Biochemist: The target is a polyketide cyclase from Burkholderiales.

Target sequence: MTVHEAVVVSQTIDASADAVYAFASRMENLPLWASGLAAGIEQRHGHWFASSPMGQVQVAMAPANAFGVMDHDVTLPDGTTVHNAFRVTPCGDGCLLTFVVLRLEGVSQQSFEADVAHVRRDLETLKLKVGRASR

Starting minibinder: SRARRRRRFRQYRRNLFDYVRNVGREKGLDPAVVERILAAARGIRDPEALFRAVLREFYRRLGVSDDAFEEFLRGQRRWFNLILAASQ

This is the structural model for those sequences.
């Protein structure tokens, strides 16, 4: 049994949780803010795939829901699956994004901290895309 | 496991090399130049070091600035961590 070290990255946004969910839960919008997916994402036979110079992964988002759950599984070509907990909830007149970064086995502390910083930057980009200025 | 991590790394390297060959052909780079870039990186076993050694030189030949490359590389952090991860 393995329990991973984790950091929760949070980002407040001056938009409603429903508005942020409507944007961020759509797979076709991931390349707009998730920098590792800037090359794009495509759908084949009801499944979503992300490509990069390093290969192709499958991304499966949680079913549509009323709870702000945007959890998704990333499946590598060898079948290994990693779960990302990603949520949006009301926070005052706006909302709060939370993303759980896990330190997977074999990942150094330095690489883990870089991953946290990377996710923080992506959530900041998402804020800019969906905040009141973006309408 | 080590065996699963090694298998994942080999698949990663194959995909990276194929990407460079395919894009190099599309952009009109001399195949001999592309193969020299790949040959220079053959012994590298760290995924991020391999990515940097191959794609920095490759993108330079395509006119991509070092700053733009570093920004792109930062976006690949989650990918590198997945490649490094032990089997779950």
């Amino acid at each position: 049994m393995t329990v991973h070290e984790a950091v929760v990255v949070s980002q407040t946004i001056d938009a409603s949780a429903d508005a942020v969910y409507a944007f961020a839960s759509r797979m076709e919008n991931l390349p707009l803010w998730a920098s590792g997916l800037a090359a794009g994402i495509e759908q084949r036979h009801g499944h979503w795939f992300a490509s990069s110079p390093m290969g192709q992964v499958q991304v499966a988002m949680a079913p549509a829901n009323a709870f702000g759950v945007m959890d998704h599984d990333v499946t590598l070509p060898d079948g290994t699956t990693v779960h990302n907990a990603f949520r949006v909830t009301p926070c005052g007149d706006g909302c709060l994004l939370t993303f759980v970064v896990l330190r997977l086995e074999g990942v150094s502390q330095q690489s883990f901290e870089a991953d946290v910083a990377h996710v923080r930057r992506d959530l900041e980009t998402l804020k800019l895309k969906v905040g009141r200025a973006s309408r | 496991s080590r065996a699963r991590r090694r298998r994942r790394f080999r698949q990663y390297r194959r995909n990276l090399f194929d990407y460079v060959r395919n894009v190099g052909r599309e952009k009109g780079l001399d195949p001999a130049v592309v193969e020299r870039i790949l040959a220079a990186a053959r012994g590298i076993r760290d995924p991020e070091a391999l990515f940097r050694a191959v794609l920095r030189e490759f993108y330079r030949r395509l006119g991509v600035s070092d700053d733009a490359f570093e920004e792109f590389l930062r976006g690949q952090r989650r990918w590198f961590n997945l490649i490094l991860a032990a089997s779950q």

Structural biologist: The structures are predictions, and every change in binding is a computational model's assessment of them rather than a measurement.

Biochemist: What happens with the binder substitutions R8E and L84V?

Structural biologist: Arg8 forms a salt bridge with the target's Asp78, hydrogen-bonds to its Thr80 and rests against its Leu76. Leu84 only grazes the target loop from Glu105 to Val107. The variant is a much poorer predicted binder, with no reliable placement on the target. Glutamate may be repelled by Asp78.

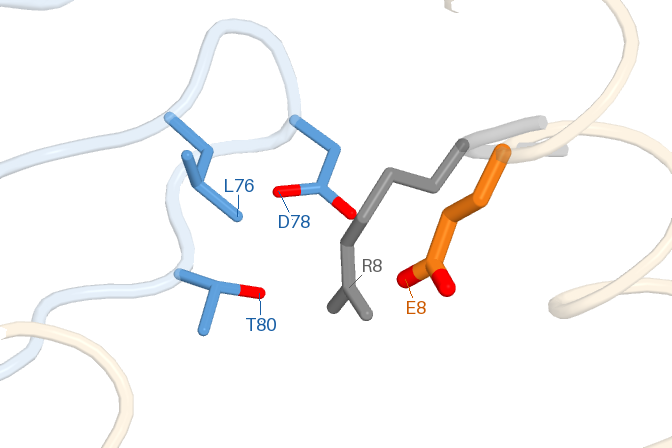
R8E is overlaid on the earlier pose, with the old side chain gray, the new one orange and target Leu76, Asp78 and Thr80 blue. In every panel, a dashed line is a polar contact in that particular model; the text goes by what most predictions agree on, which may be fewer bonds.

Biochemist: And R8E paired with R4L?

Structural biologist: Like Arg8, binder Arg4 bonds to target Asp78 and Thr80. Replacing both is predicted to be severely damaging, and the binding mode becomes uncertain. Losing both positive partners of Asp78 while adding a negative charge is a plausible cause.

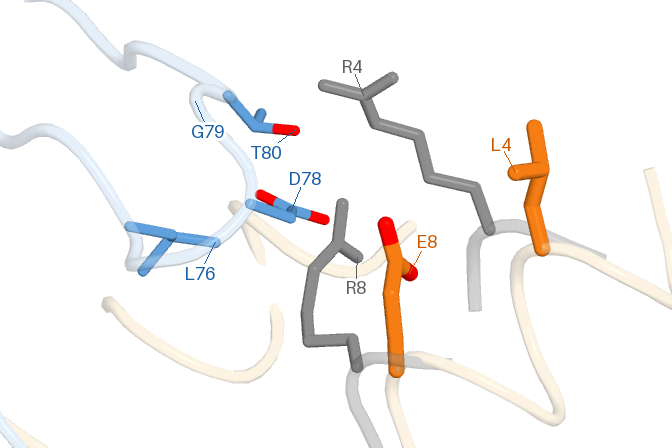
R8E and R4L are overlaid on the earlier pose beside target Leu76, Asp78 and Thr80.

Biochemist: What about F72L with N81T?

Structural biologist: Phe72 lies against target Pro53, while Asn81 touches target Val107 and hydrogen-bonds to Asp115 and the Ser111 backbone. This is a far poorer predicted binder, without a dependable pose. The smaller side chains may not reach those partners.

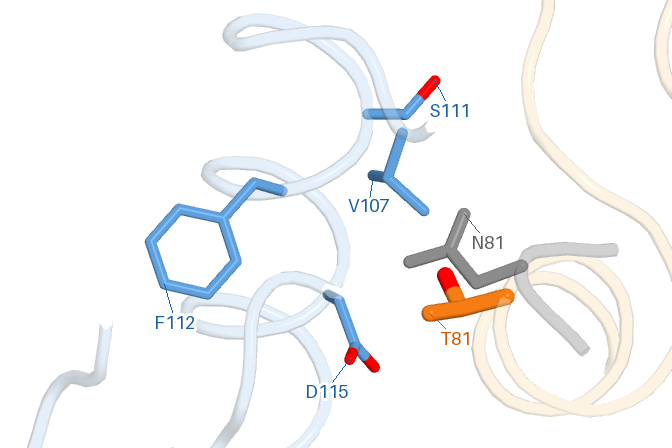
N81T is shown with target Val107, Ser111 and Asp115.

Biochemist: How do R4H and A86L fare?

Structural biologist: Arg4 pairs with target Asp78, and Ala86 sits against target Glu105, their backbones hydrogen-bonded. The substitutions are predicted to be very damaging. No convincing complex emerges; perhaps histidine gives up the salt bridge, or leucine crowds a close approach.

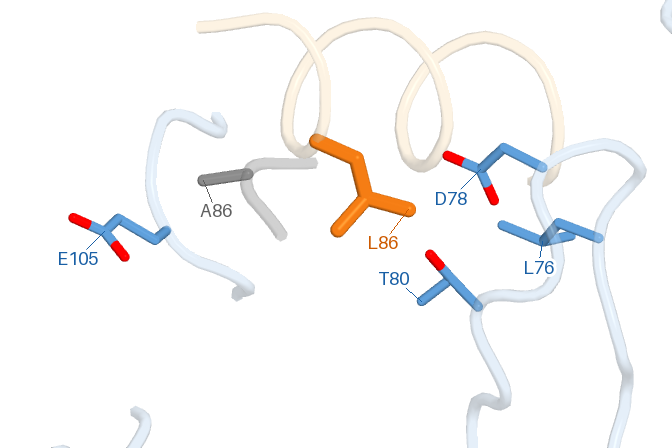
A86L appears with target Leu76, Thr80 and Glu105.

Biochemist: What do Y19F and I83V do?

Structural biologist: Tyr19, in the binder's first helix, contacts target Pro53; Ile83, in the fourth, contacts target Met54. The result is a poorer predicted binder. Both contacts persist, and Phe19 also reaches target Ser52, so the contacts offer no clear explanation.

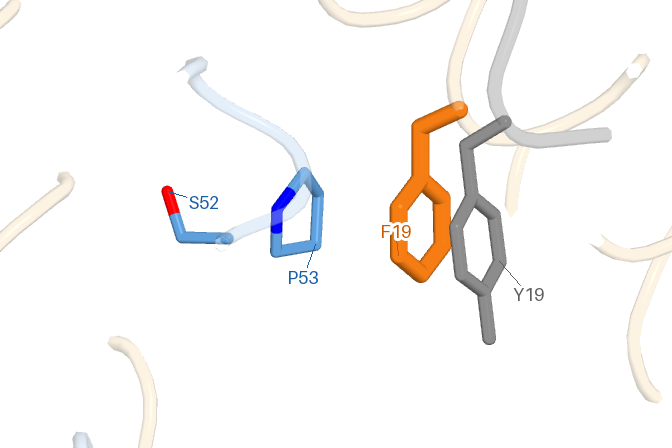
Y19F is shown beside target Ser52 and Pro53.

Biochemist: And R77I with R78N?

Structural biologist: Arg77 lies along target Ala114, Asp115 and His118. Arg78 forms a salt bridge with Asp115, hydrogen-bonds to target Asn84 and touches Phe99, His118 and Val119. Changing both is predicted to be highly damaging, leaving the pose unresolved. Asparagine probably lacks the reach and charge for that network.

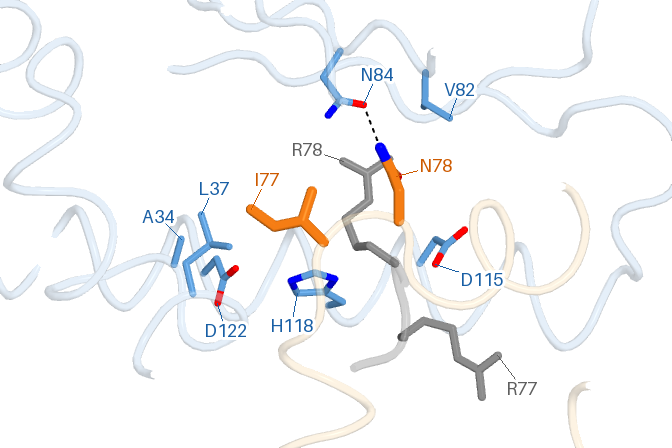
R78N and R77I appear with target Asn84, Asp115 and His118.

Biochemist: What comes of N15H and Y19W?

Structural biologist: Asn15 touches target Gly55, and Tyr19 target Pro53. This variant is a much better predicted binder and becomes the working design. His15 keeps the Gly55 contact, adds Pro53 and hydrogen-bonds to the target's Ser52 backbone, while Trp19 stays on Pro53. Some hydrogen bonds disappear elsewhere, but the two rings may grip this loop more fully. Neither can be credited alone.

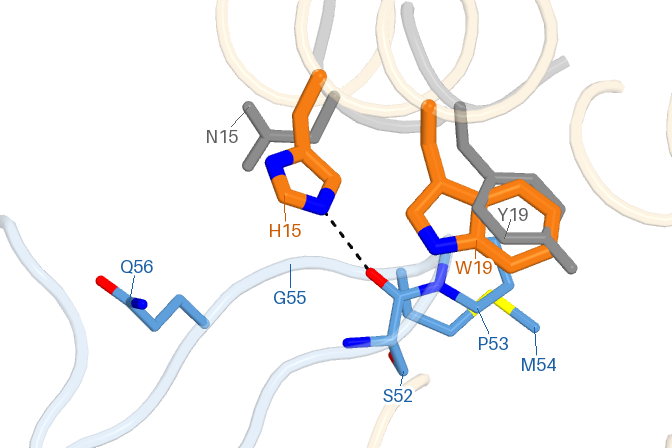
N15H and Y19W are shown along target Ser52 to Gln56.

Biochemist: From there, what about W19L and R77Q?

Structural biologist: Trp19 covers target Pro53, and Arg77 now touches target Ala114 and Asp115. The pair is predicted to be damaging. Leu19 finds no lasting contact, Gln77 touches Ala114 and His118, and binder His15 loses its hydrogen bond to Ser52. A looser hold around Pro53 may contribute.

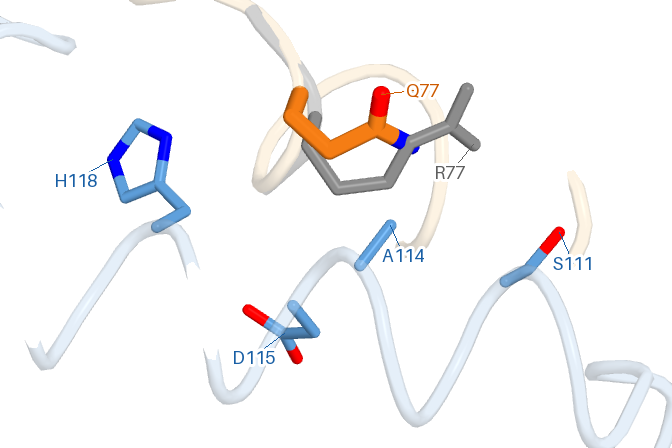
R77Q appears beside target Ala114, Asp115 and His118.

Biochemist: How about Q76K and A85S?

Structural biologist: Gln76 rests on target Met54, and Ala85 on target Leu104. This gives a poorer predicted binder. Both contacts survive, and Lys76 adds a hydrogen bond to the target's Gly36 backbone, but binder Leu84 loses target Gly106 and Val107. That loss, or a polar serine beside Leu104, may outweigh the new bond.

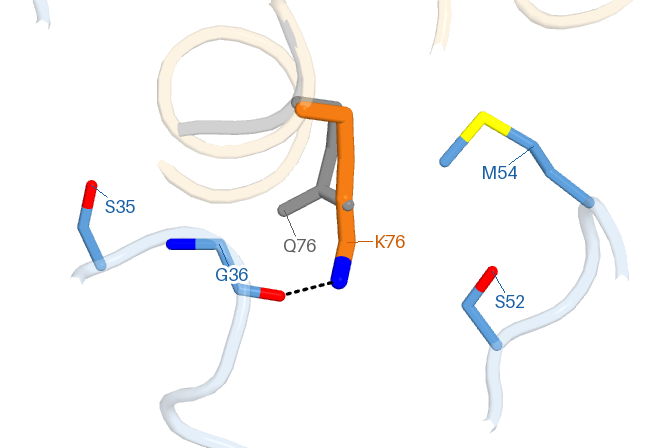
Q76K is shown with target Gly36 and Met54.

Biochemist: And H15V with Q76L?

Structural biologist: His15 holds the target's Ser52 backbone, Pro53 and Gly55, while Gln76 touches its Met54. The change is predicted to be strongly damaging, with no trustworthy pose. Valine's side chain cannot hydrogen-bond, which may be part of the cost.

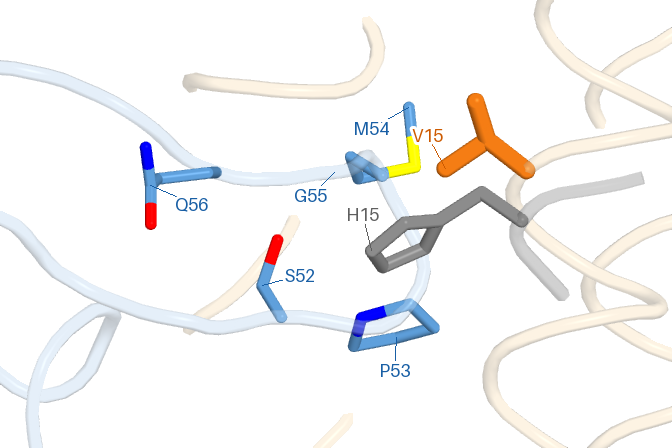
H15V appears alongside target Ser52, Pro53 and Gly55.

Biochemist: What follows from W19I and L82F?

Structural biologist: Trp19 sits on target Pro53, and Leu82 against target Leu76 and Val82. The variant is a far poorer predicted binder and cannot be placed reliably. Isoleucine may cover the proline less well, and phenylalanine may be too bulky for its site.

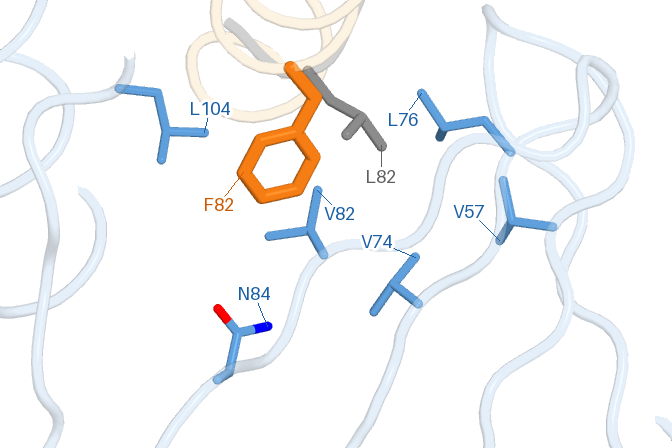
L82F is shown among target Val74, Leu76 and Val82.

Biochemist: What about W79F and N81I?

Structural biologist: Trp79 hydrogen-bonds to the target's Gly36 backbone and contacts its Ser52 and Met54 through Val57. Asn81 touches target Val107 and bonds to the Ser111 backbone. Replacing them is predicted to be very damaging. The pose is uncertain, but neither new side chain can donate those hydrogen bonds, a likely liability.

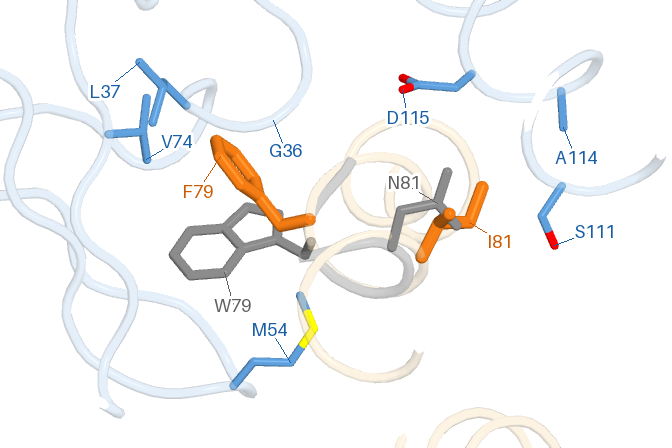
W79F and N81I appear with target Gly36, Met54 and Ser111.

Biochemist: And R77V with R78Q?

Structural biologist: Both arginines meet target Asp115, with Arg78 also reaching target Asn84 and Phe99. This is a much poorer predicted binder, lacking a well-defined complex. Glutamine is longer than asparagine but still neutral, so charge may matter at 78, although position 77 changes in both variants.

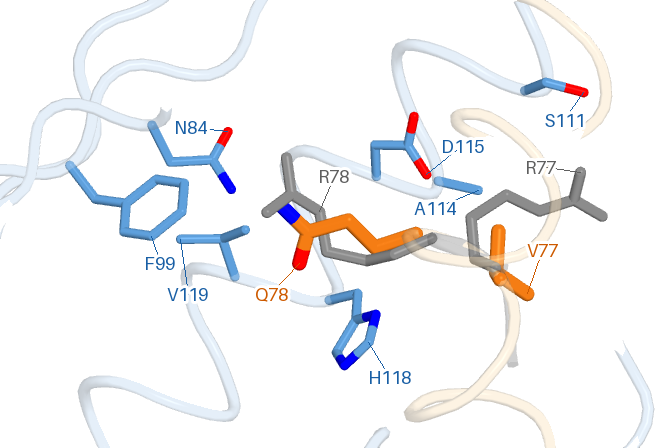
R78Q and R77V are shown with target Asn84, Phe99 and Asp115.

Biochemist: How do R74T and I83W turn out?

Structural biologist: Arg74 just brushes target His118, and Ile83 touches target Met54. Together the substitutions are predicted to be severely damaging. Thr74 contacts His118, and Trp83 reaches target Leu76 as well as Met54, but binder His15 loses target Pro53 and its bond to Ser52. The large indole may disturb the neighboring fit.

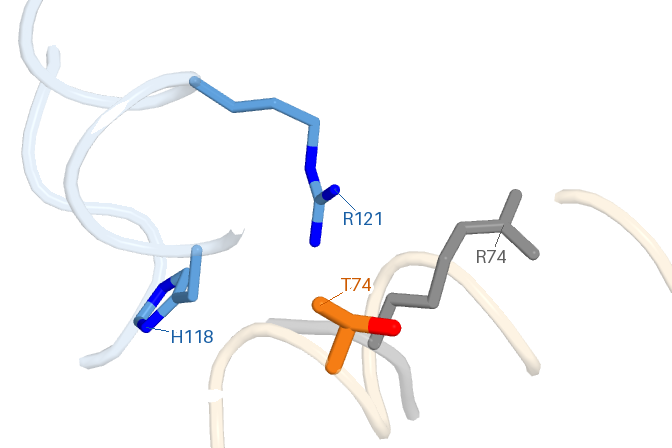
R74T appears beside target His118 and Arg121.

Biochemist: What happens with R8F and L84I?

Structural biologist: Arg8 makes its salt bridge with target Asp78, and Leu84 lies on target Gly106 and Val107. The pair is predicted to be advantageous and joins the working design. Phe8 rests against target Leu76 and Asp78, Ile84 keeps the loop contacts, and binder His15 gains a hydrogen bond to the target's Gly55 backbone. Nonpolar packing may compensate for the salt bridge, though either substitution could drive the gain.

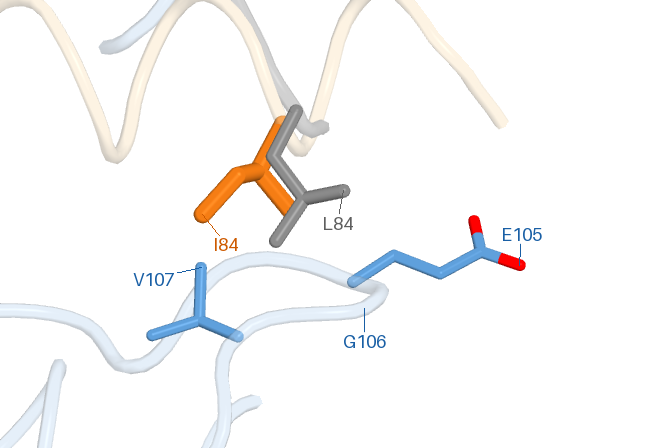
L84I is shown with target Glu105, Gly106 and Val107.

Biochemist: And Y12F with Q88I?

Structural biologist: Tyr12 contacts target Met54, and the terminal Gln88 contacts target Glu105 and Gly106. A much poorer predicted binder results. Phe12 keeps Met54, Ile88 keeps only Gly106, and some packing elsewhere is lost. The polar groups may matter, but the contacts hardly explain so large an effect.

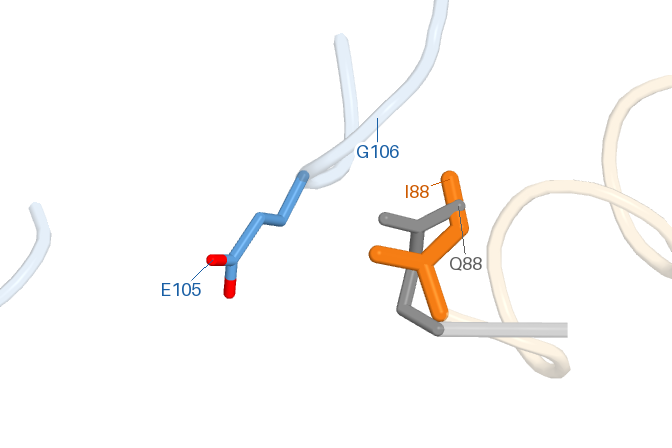
Q88I appears next to target Glu105 and Gly106.

Biochemist: What about R78N with A86L?

Structural biologist: Arg78 links target Asn84 and Asp115, while Ala86 now touches target Thr80. This is predicted to be highly damaging. Asn78 only skims Asp115 and His118, and Leu86 meets target Leu76 instead. Losing the arginine's network is a likely cause, though A86L may share the blame.

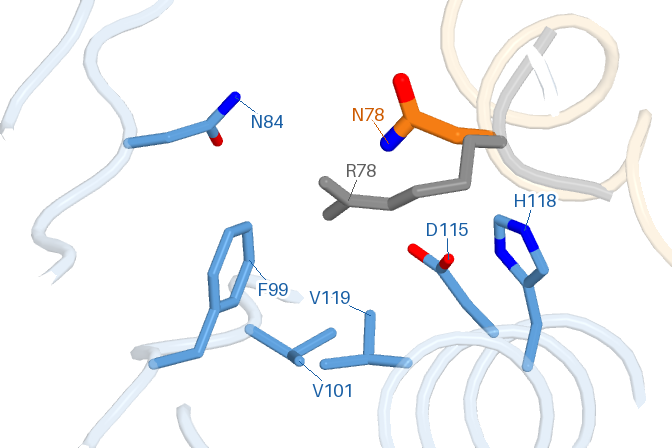
R78N is shown among target Asn84, Phe99, Asp115 and His118.

Biochemist: How do F51M and A86S compare?

Structural biologist: Phe51, in the binder's third helix, contacts target Pro53 and Met54; Ala86 contacts target Thr80. The variant is a far poorer predicted binder. Ser86 hydrogen-bonds to Thr80, but Met51 has no consistent partner and the binder shifts position. The aromatic ring probably helps seat the target loop.

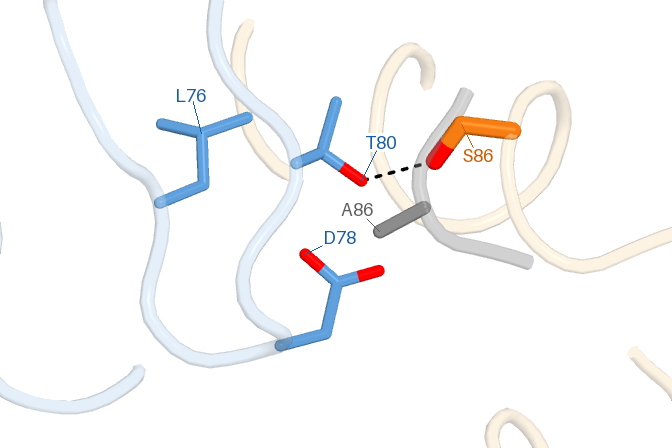
A86S appears with target Leu76, Asp78 and Thr80.

Biochemist: And H15N with F51L?

Structural biologist: His15 bonds to the target backbone at Ser52 and Gly55 and, like Phe51, touches Pro53 and Met54. These substitutions are predicted to be damaging. Asn15 scarcely reaches Pro53 and Gly55, and Leu51 retains only Met54, suggesting that the smaller side chains enclose the loop less well.

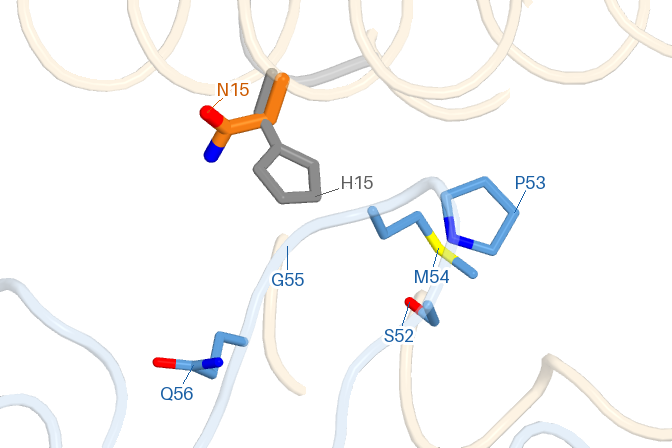
H15N is shown along target Ser52 to Gln56.

Biochemist: Which design is best overall?

Structural biologist: The working design carrying R8F, N15H, Y19W and L84I, a much better predicted binder than the start, with a confidently modelled interface.

Its sequence: SRARRRRFFRQYRRHLFDWVRNVGREKGLDPAVVERILAAARGIRDPEALFRAVLREFYRRLGVSDDAFEEFLRGQRRWFNLIIAASQ

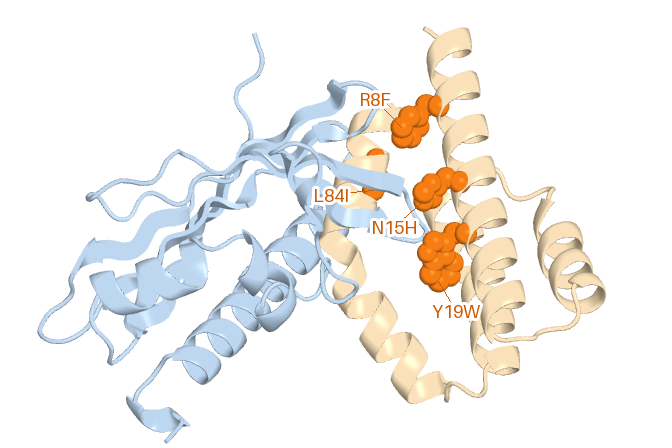
The final complex shows the target in pale blue and the binder in pale orange, with the R8F, N15H, Y19W and L84I side chains as orange spheres.

Biochemist: What does this target want from a binder?

Structural biologist: The predictions favor rings around the target's Pro53 and Met54: tryptophan at binder position 19, phenylalanine at 51, and histidine at 15, which also bonds to the target backbone. In the fourth helix, they favor Arg78 reaching target Asn84 and Asp115, Trp79 and Asn81 donating hydrogen bonds to the target backbone, aliphatic side chains at 82 to 84, and alanines at 85 and 86. Binder position 8 accommodates phenylalanine against target Leu76.

Because the substitutions come in pairs, each preference is an inference. The predictions argue against a negative charge near target Asp78, shorter neutral replacements for binder Arg77 and Arg78, bulky aromatics at 82 or 83, and giving up the rings around target Pro53.